Designing a nanobody against the control protein C.SmaI

A lysine stands on a helix of C.SmaI, a control protein from Enterobacterales, offering a binder both a charged tip and a long, greasy stem. Isoleucines lie nearby, along with a glutamate.

The target sequence is: MPDADICFMDIKEILAENVRSYRNINNLSQEQLAEISGLHRTYIGSVERKERNVTLSTLIILAKALNTSVPKLLTRQGLKNEQG

The starting nanobody is: DVQLQESGGGSVQAGGSLTLSCTASGLTYSKYLMGWYRQAPGKERELIATISSGGRTIYKDSVQGRFIITRDNTGDNTKSTVTLQMNRLKPEDTAVYYCNTFNVMTAEDTWGQGTRVTVSS

In silico complex, binder last:
């Protein structure tokens, strides 16, 4: 990707952060999320490391397994207490 | 085609218990996530509890410790039954409860017709 410096609109980063956040909210390890979703653990790890282009079907599977929605997985997370 | 048969539900006083049951048939060769969602009037449908084919459960925080989801798979894998034991029911648990199956290979949902649960004070 020639624009490697454009990072705040990087959908892979948003997805990686949200998958990790929702997994932690649900008290799931990567292995446990793999079991629920039917995805391989190494695939989940690669998503969280921003190393994968995911399909729409994979997004739907992850959202379902994490008790959330595809729009929420692709939207900047607003749950952090950054403003106090 | 996946077909869902729901049972249970009804009216109970606060503090009471109910058991919901859902049998999915026509399951294909795949893994299915199964569970219960609910929808109260004027609110969005929300997850209550799910259980994976391997038995792993996820609960909504407000029902954790009061509701217990269990799952019984048949040996031929074309049929599966989930049960939601609802204890210490509160008026805010009043809703229509929907059984759900989710095929993790195709990303397809099947929804039950809904079972009304009413908890009076």
């Amino acid at each position: 990707m020639p624009d490697a410096d454009i990072c705040f609109m990087d959908i892979k980063e948003i997805l990686a952060e949200n998958v990790r956040s929702y997994r932690n909210i649900n008290n799931l390890s990567q292995e446990q999320l793999a079991e629920i979703s039917g995805l391989h653990r190494t695939y989940i790890g690669s998503v969280e490391r921003k190393e994968r282009n995911v399909t729409l079907s994979t997004l739907i599977i992850l959202a379902k397994a994490l008790n959330t929605s595809v729009p929420k997985l692709l939207t900047r997370q607003g749950l952090k207490n950054e403003q106090g | 085609d996946v077909q869902l048969q729901e049972s249970g539900g009804g009216s109970v006083q606060a503090g009471g218990s109910l058991t919901l049951s859902c049998t999915a048939s026509g399951l294909t060769y795949s893994k299915y996530l199964m569970g219960w969602y609910r929808q109260a009037p004027g609110k969005e449908r929300e997850l209550i509890a799910t259980i994976s084919s391997g038995g792993r459960t996820i609960y909504k925080d407000s029902v954790q410790g009061r509701f217990i989801i269990t799952r019984d798979n048949t040996g031929d894998n074309t049929k599966s039954t989930v049960t939601l034991q609802m204890n210490r029911l509160k008026p805010e648990d009043t809703a229509v409860y929907y059984c759900n199956t989710f095929n993790v290979m195709t990303a397809e949902d099947t929804w039950g017709q809904g079972t009304r649960v009413t908890v009076s004070s």

Numbering runs sequentially along each chain and follows no antibody scheme. Every structure and effect here is a model's prediction, and none has been tested by experiment.

The lysine is the target's K64, met at the start by polar groups on the binder's Y37, N100 and D109. The binder's CDR2 loop faces the target's E35 and I36, while CDR3 lies across I60 and I61. All mutations are in the binder, and each design is compared with the parent sequence, the best one so far.

1. F102D changes a CDR3 phenylalanine that rests on the target's I60, I61 and K64. Should we worry that it might wreck binding? Yes, binding is predicted to worsen greatly. The model cannot place the design with confidence. Aspartate might seem a partner for lysine, but it probably leaves the isoleucines uncovered and puts a charge in greasy surroundings.

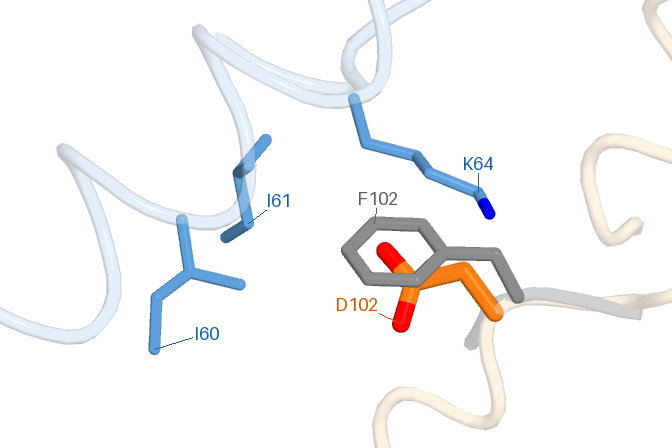
F102D overlaid on the parent's pose beside target I60, I61 and K64, with the old side chain gray, the new one orange and target residues blue. Each close-up shows one of several predicted models, with close polar atoms joined by dashes; the text counts only contacts that most of the models share.

2. S52N+G55R alters CDR2, where S52 hydrogen-bonds to the target's E35 and touches I36, and G55 only grazes E35. Does predicted binding go up, down or stay flat? Down. No reliable pose emerges. Both new residues are larger and may crowd the loop, though we cannot separate their effects.

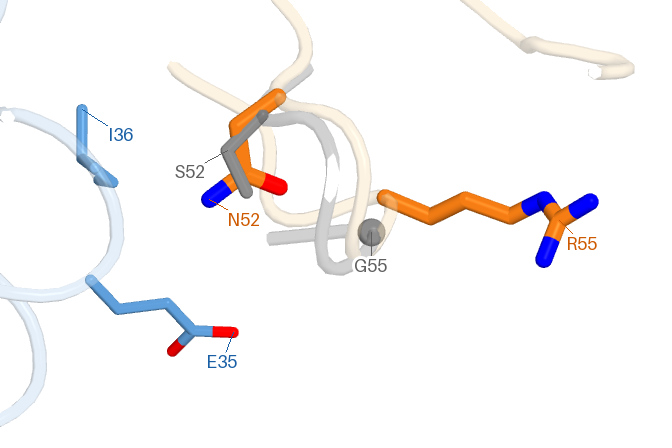
S52N+G55R beside target E35 and I36.

3. L33N+R56K replaces a CDR1 leucine lying against the target's I36 and K64, and a CDR2 arginine that contacts Q32 and I36 and forms a salt bridge with E35. Is it deleterious? Yes, severely so in the prediction. The binder's placement becomes uncertain. Lysine preserves the charge, so the loss of leucine's nonpolar surface is a plausible cause, but neither mutation is tried alone.

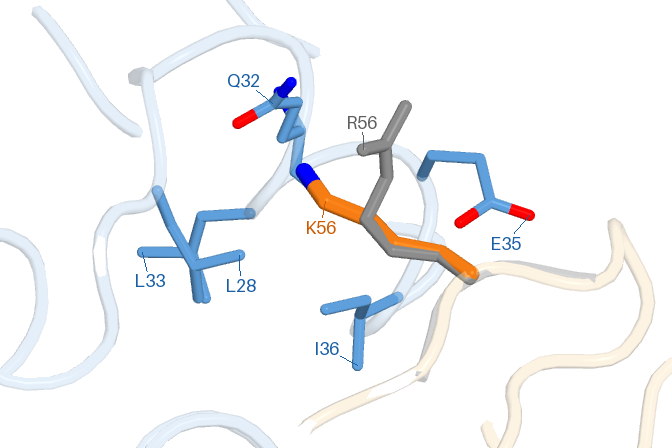
R56K overlaid on the parent's pose, near target Q32, E35 and I36.

4. R56V removes that same arginine, with its salt bridge to the target's E35 and its contacts with Q32 and I36. Would we anticipate weaker binding? No, better binding is predicted, and this becomes the parent sequence. Valine nestles against all three residues. The salt bridge appears dispensable, perhaps because a compact side chain covers this patch without the cost of immobilizing a long, flexible one.

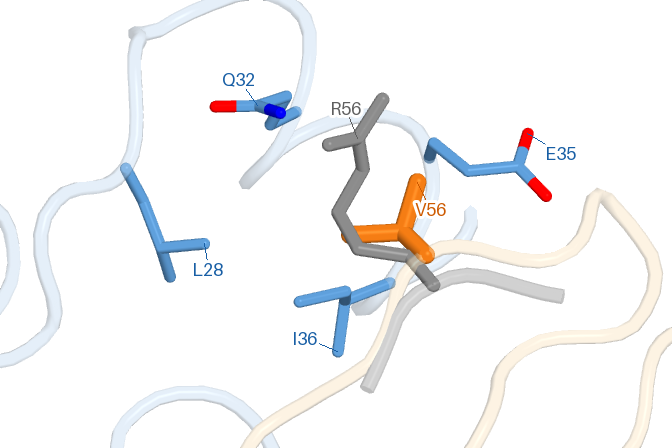
R56V among target L28, Q32, E35 and I36.

5. G54L+A107S changes a CDR2 glycine whose backbone hydrogen-bonds to the target's E35, and a CDR3 alanine touching I60. Gain, loss or wash? A large predicted loss. The model settles on no convincing complex. Leucine may distort a turn that needs glycine's flexibility, or serine's hydroxyl may sit poorly against isoleucine.

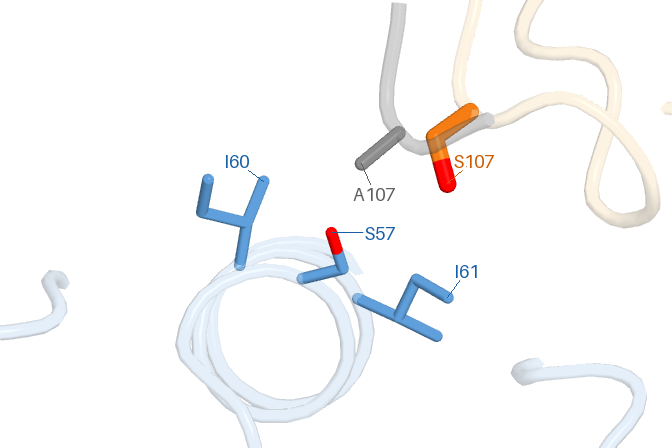
A107S near target S57, I60 and I61.

6. S52T adds a methyl group to the serine that hydrogen-bonds to the target's E35 and lies against E35 and I36. Is there cause for concern? Yes, binding is expected to be much worse. Yet threonine keeps all those contacts, and the binder's Y37 even gains packing on the target's K64. The contacts do not explain this result.

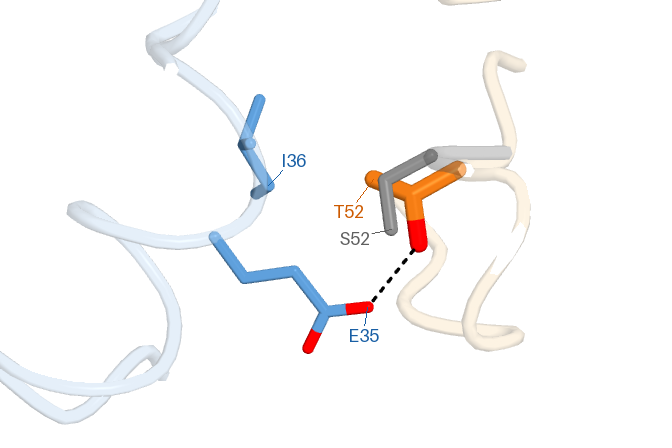
S52T beside target E35 and I36.

7. L33Y+G54A enlarges both the leucine on the target's I36 and the glycine whose backbone bonds to E35. Up, down or flat? Far down, by prediction. There is no trustworthy pose to inspect. Tyrosine may be too bulky, or the turn may reject even a methyl group. Both designs that replace G54 fare badly, but each carries a second mutation.

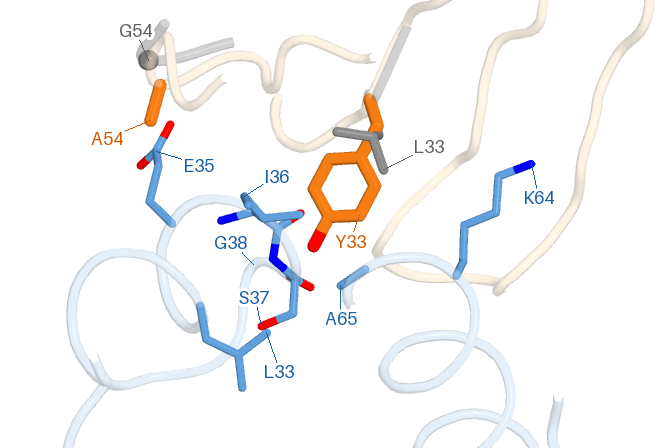
L33Y+G54A overlaid on the parent's pose, near target E35, I36, K64 and A65.

8. S52R+F102T replaces the serine bonded to the target's E35 and the ring covering I60, I61 and K64. Does it harm binding? Yes, the predicted harm is large. The design cannot be docked confidently. Arginine could in principle pair with glutamate but may not fit here, and threonine offers the isoleucines far less surface than phenylalanine does.

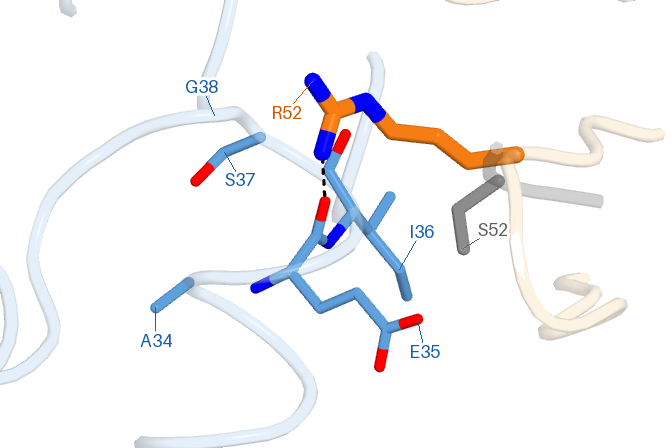
S52R near target E35, I36 and S37.

9. T28I+F102V changes a CDR1 threonine with no stable target contact, along with the phenylalanine on the target's I60, I61 and K64. Should we expect it to bind less well than the parent sequence? Yes, much weaker binding is anticipated. The binder's I28 likewise makes no lasting contact, while V102 reaches only K64. The binder's V104 picks up the target's G38, but N100 loses its hydrogen bond to K64. The uncovered isoleucines are the likeliest cause, suggesting that position 102 needs reach as well as greasiness.

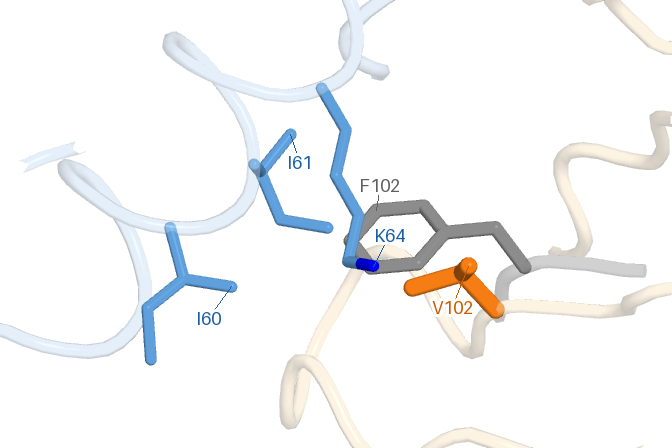
F102V beside target I60, I61 and K64.

10. I58D puts a charge in place of a CDR2 isoleucine that leans on the target's L28 and I36. Is that a gain, a loss or a wash? A heavy loss, the model predicts. It finds no dependable pose. A carboxylate here would probably have to shed water to sit against two hydrocarbon side chains, with little in return.

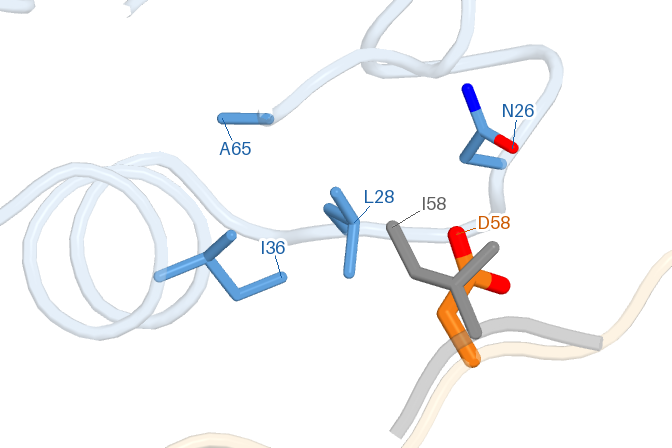
I58D overlaid on the parent's pose, near target N26, L28 and I36.

11. S52G+F102Y strips the side chain that bonds to the target's E35 and adds a hydroxyl to the ring on I60, I61 and K64. Might this wreck binding? Yes, it is predicted to be far worse. The binding mode is left unresolved. Glycine cannot supply serine's hydroxyl, and tyrosine's may have nowhere to go, so either mutation could be responsible.

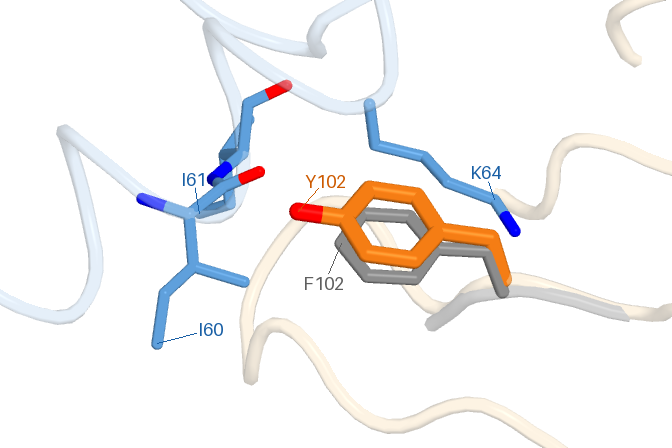
F102Y overlaid on the parent's pose, beside target I60, I61 and K64.

12. L33I+V104L reshapes the CDR1 leucine on the target's I36 and lengthens a CDR3 valine on the target's S37. Which way does predicted binding move? Up, and both mutations enter the parent sequence. I33 keeps I36 and adds A65, while L104 keeps S37 and also reaches I61. Modest changes in nonpolar shape seem to fill the interface better, though the credit belongs to the pair.

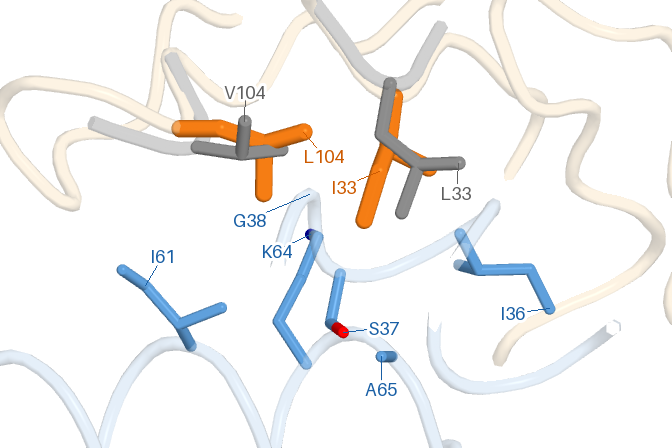
L33I+V104L among target I36, S37, I61 and A65.

13. T50M+M105R changes a CDR2 threonine and a CDR3 methionine, neither in regular contact with the target. Is it deleterious? No, it is predicted to be advantageous, and the parent sequence takes on both. M50 now lies against the target's I36, which the binder's V56 stops touching, and R105 makes no persistent contact. Methionine's flexible, nonpolar chain is the more visible explanation, but a contribution from the arginine cannot be excluded.

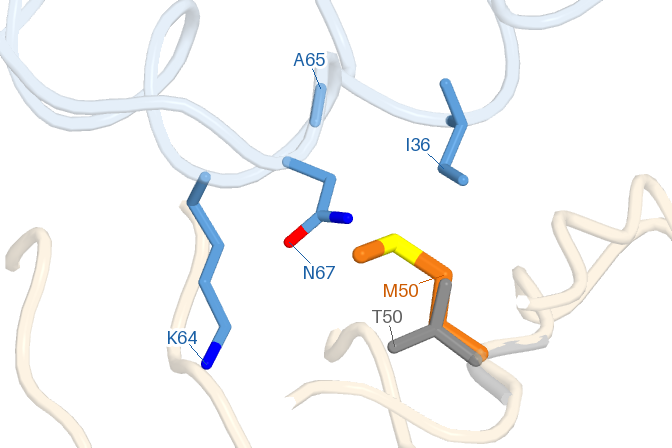
T50M near target I36, K64, A65 and N67.

14. S52D+V56I alters the serine bonded to the target's E35 and the valine touching Q32 and E35. Would one anticipate weaker binding? Yes, far weaker in the model. No pose is well supported. Aspartate would face another negative charge, a likelier problem than isoleucine's extra carbon, although this pair cannot settle the matter.

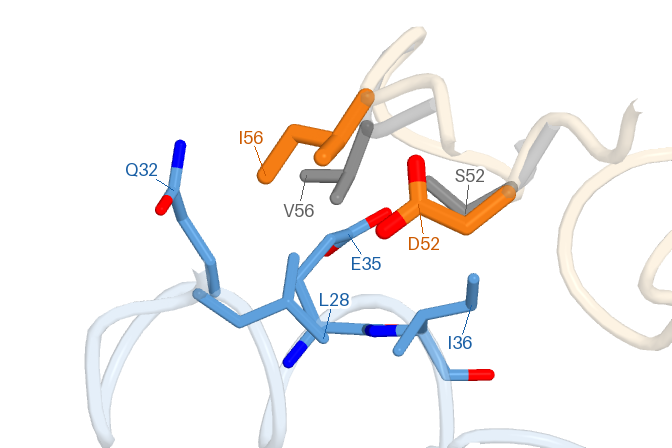
S52D+V56I overlaid on the parent's pose, near target Q32, E35 and I36.

15. I58A+N100A trims the isoleucine that now touches the target's N26, L28 and I36, and the CDR3 asparagine that hydrogen-bonds to K64. Gain, loss or wash? A large computed loss. The model is unsure where the binder sits. Alanine can neither span the first patch nor make the side-chain hydrogen bond, and both omissions may matter.

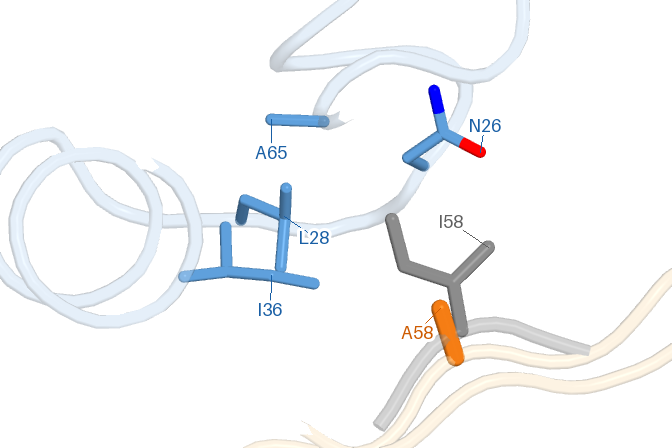
I58A overlaid on the parent's pose, near target N26, L28 and I36.

16. S52D comes alone this time, replacing the serine that bonds to the target's E35 and rests on E35 and I36. Should we be worried? Yes, predicted binding falls sharply. The binder adopts a different pose, with D52 against the target's L56. This mutation is thus enough to do the damage without V56I. Repulsion from E35 may contribute, but neutral threonine also fares badly, so the position probably demands serine's particular size and shape too.

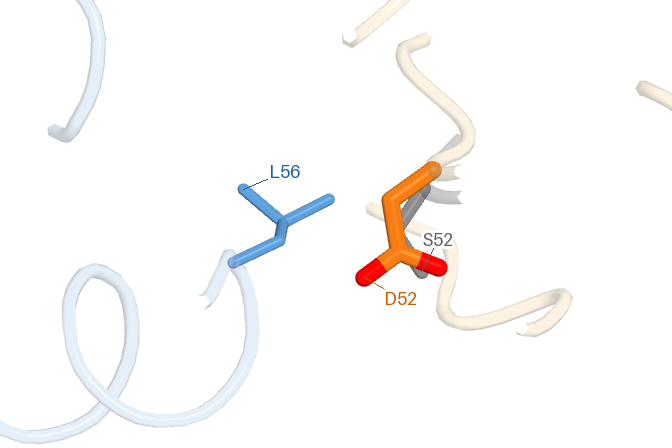
S52D beside target L56, with the parent binder overlaid on the variant's pose.

17. S52T+D109N changes the serine at the target's E35 and neutralizes the CDR3 aspartate that forms a salt bridge with K64. Up, down or flat? Steeply down, says the prediction. The complex has no well-defined arrangement. Losing the charge pair may hurt, but S52T is already costly in an earlier parent sequence, so we learn little about D109 itself.

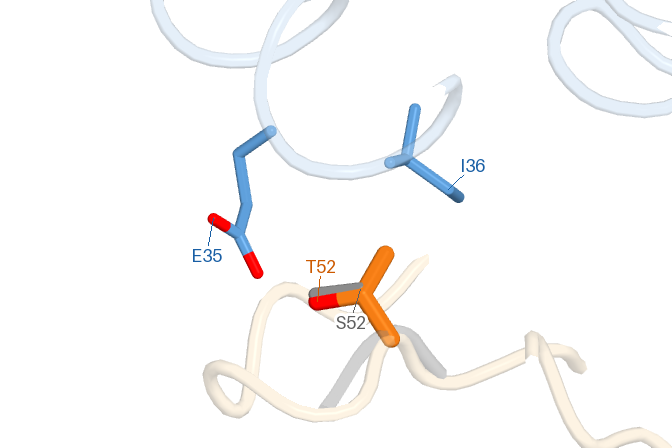
S52T overlaid on the parent's pose, beside target E35 and I36.

18. L104P+A107G alters two CDR3 residues, the leucine on the target's S37 and the alanine on I60. Is this detrimental? Yes, strongly, according to the model. P104 touches I61 in place of S37, and G107 scarcely brushes I60. Both mutations remove nonpolar bulk, and stiffening one point of the backbone while loosening another may also reshape the loop.

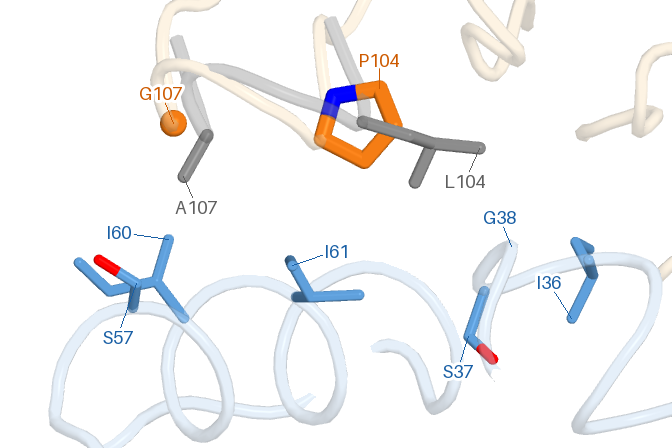
L104P+A107G near target S37, I60 and I61.

19. N100D+F102Q replaces the asparagine bonded to the target's K64 and the phenylalanine on I60, I61 and K64. Do we expect it to trail the parent sequence? Yes, much poorer binding is expected. No credible pose is found. Aspartate could pair with the lysine, but any benefit is probably swamped by putting polar glutamine over the isoleucines.

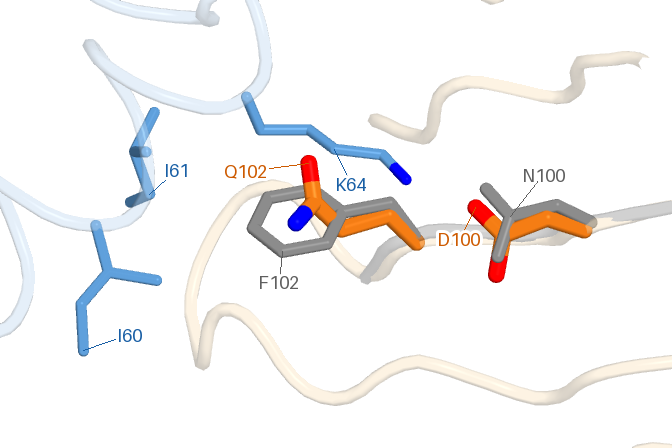
N100D+F102Q overlaid on the parent's pose, beside target I60, I61 and K64.

The best design overall is number 13, which carries L33I+T50M+R56V+V104L+M105R. It is predicted to bind far better than the starting nanobody, with a confidently modelled interface.

Its sequence is: DVQLQESGGGSVQAGGSLTLSCTASGLTYSKYIMGWYRQAPGKERELIAMISSGGVTIYKDSVQGRFIITRDNTGDNTKSTVTLQMNRLKPEDTAVYYCNTFNLRTAEDTWGQGTRVTVSS

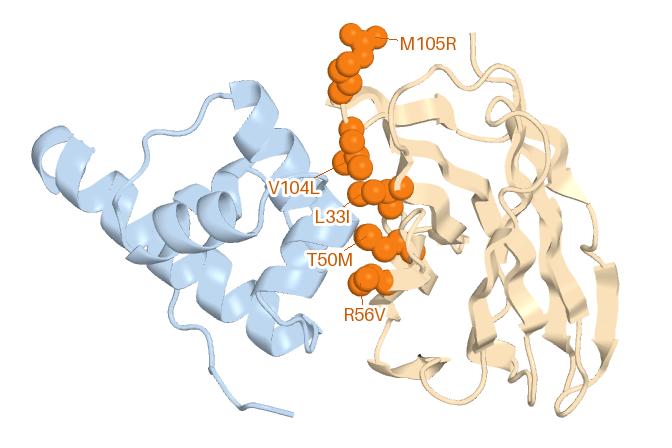
The whole final complex, with the target pale blue, the binder pale orange and the side chains that differ from the start as orange spheres.

So what does this target want? The predictions favor well-fitted nonpolar side chains over its isoleucines. The binder's I33, M50 and I58 gather around the target's I36, with compact V56 nearby on Q32 and E35. In CDR3, F102 covers the target's I60, I61 and the stem of K64, flanked by A107 on I60 and L104 on S37. Every design that replaces F102 fares much worse, though only aspartate is tried alone.

The favored polar contacts center on two target residues. E35 takes hydrogen bonds from the binder's S52 and the backbone of G54, and even threonine is a poor substitute for that serine. K64 takes hydrogen bonds from the binder's Y37 and N100 and a salt bridge from D109, although their separate contributions remain unknown.

The predictions argue against acidic residues at binder positions 52, 58 and 102, and more tentatively against enlarging G54 or trimming the nonpolar contacts. They also caution against keeping a salt bridge for its own sake, since at position 56 valine is favored over arginine.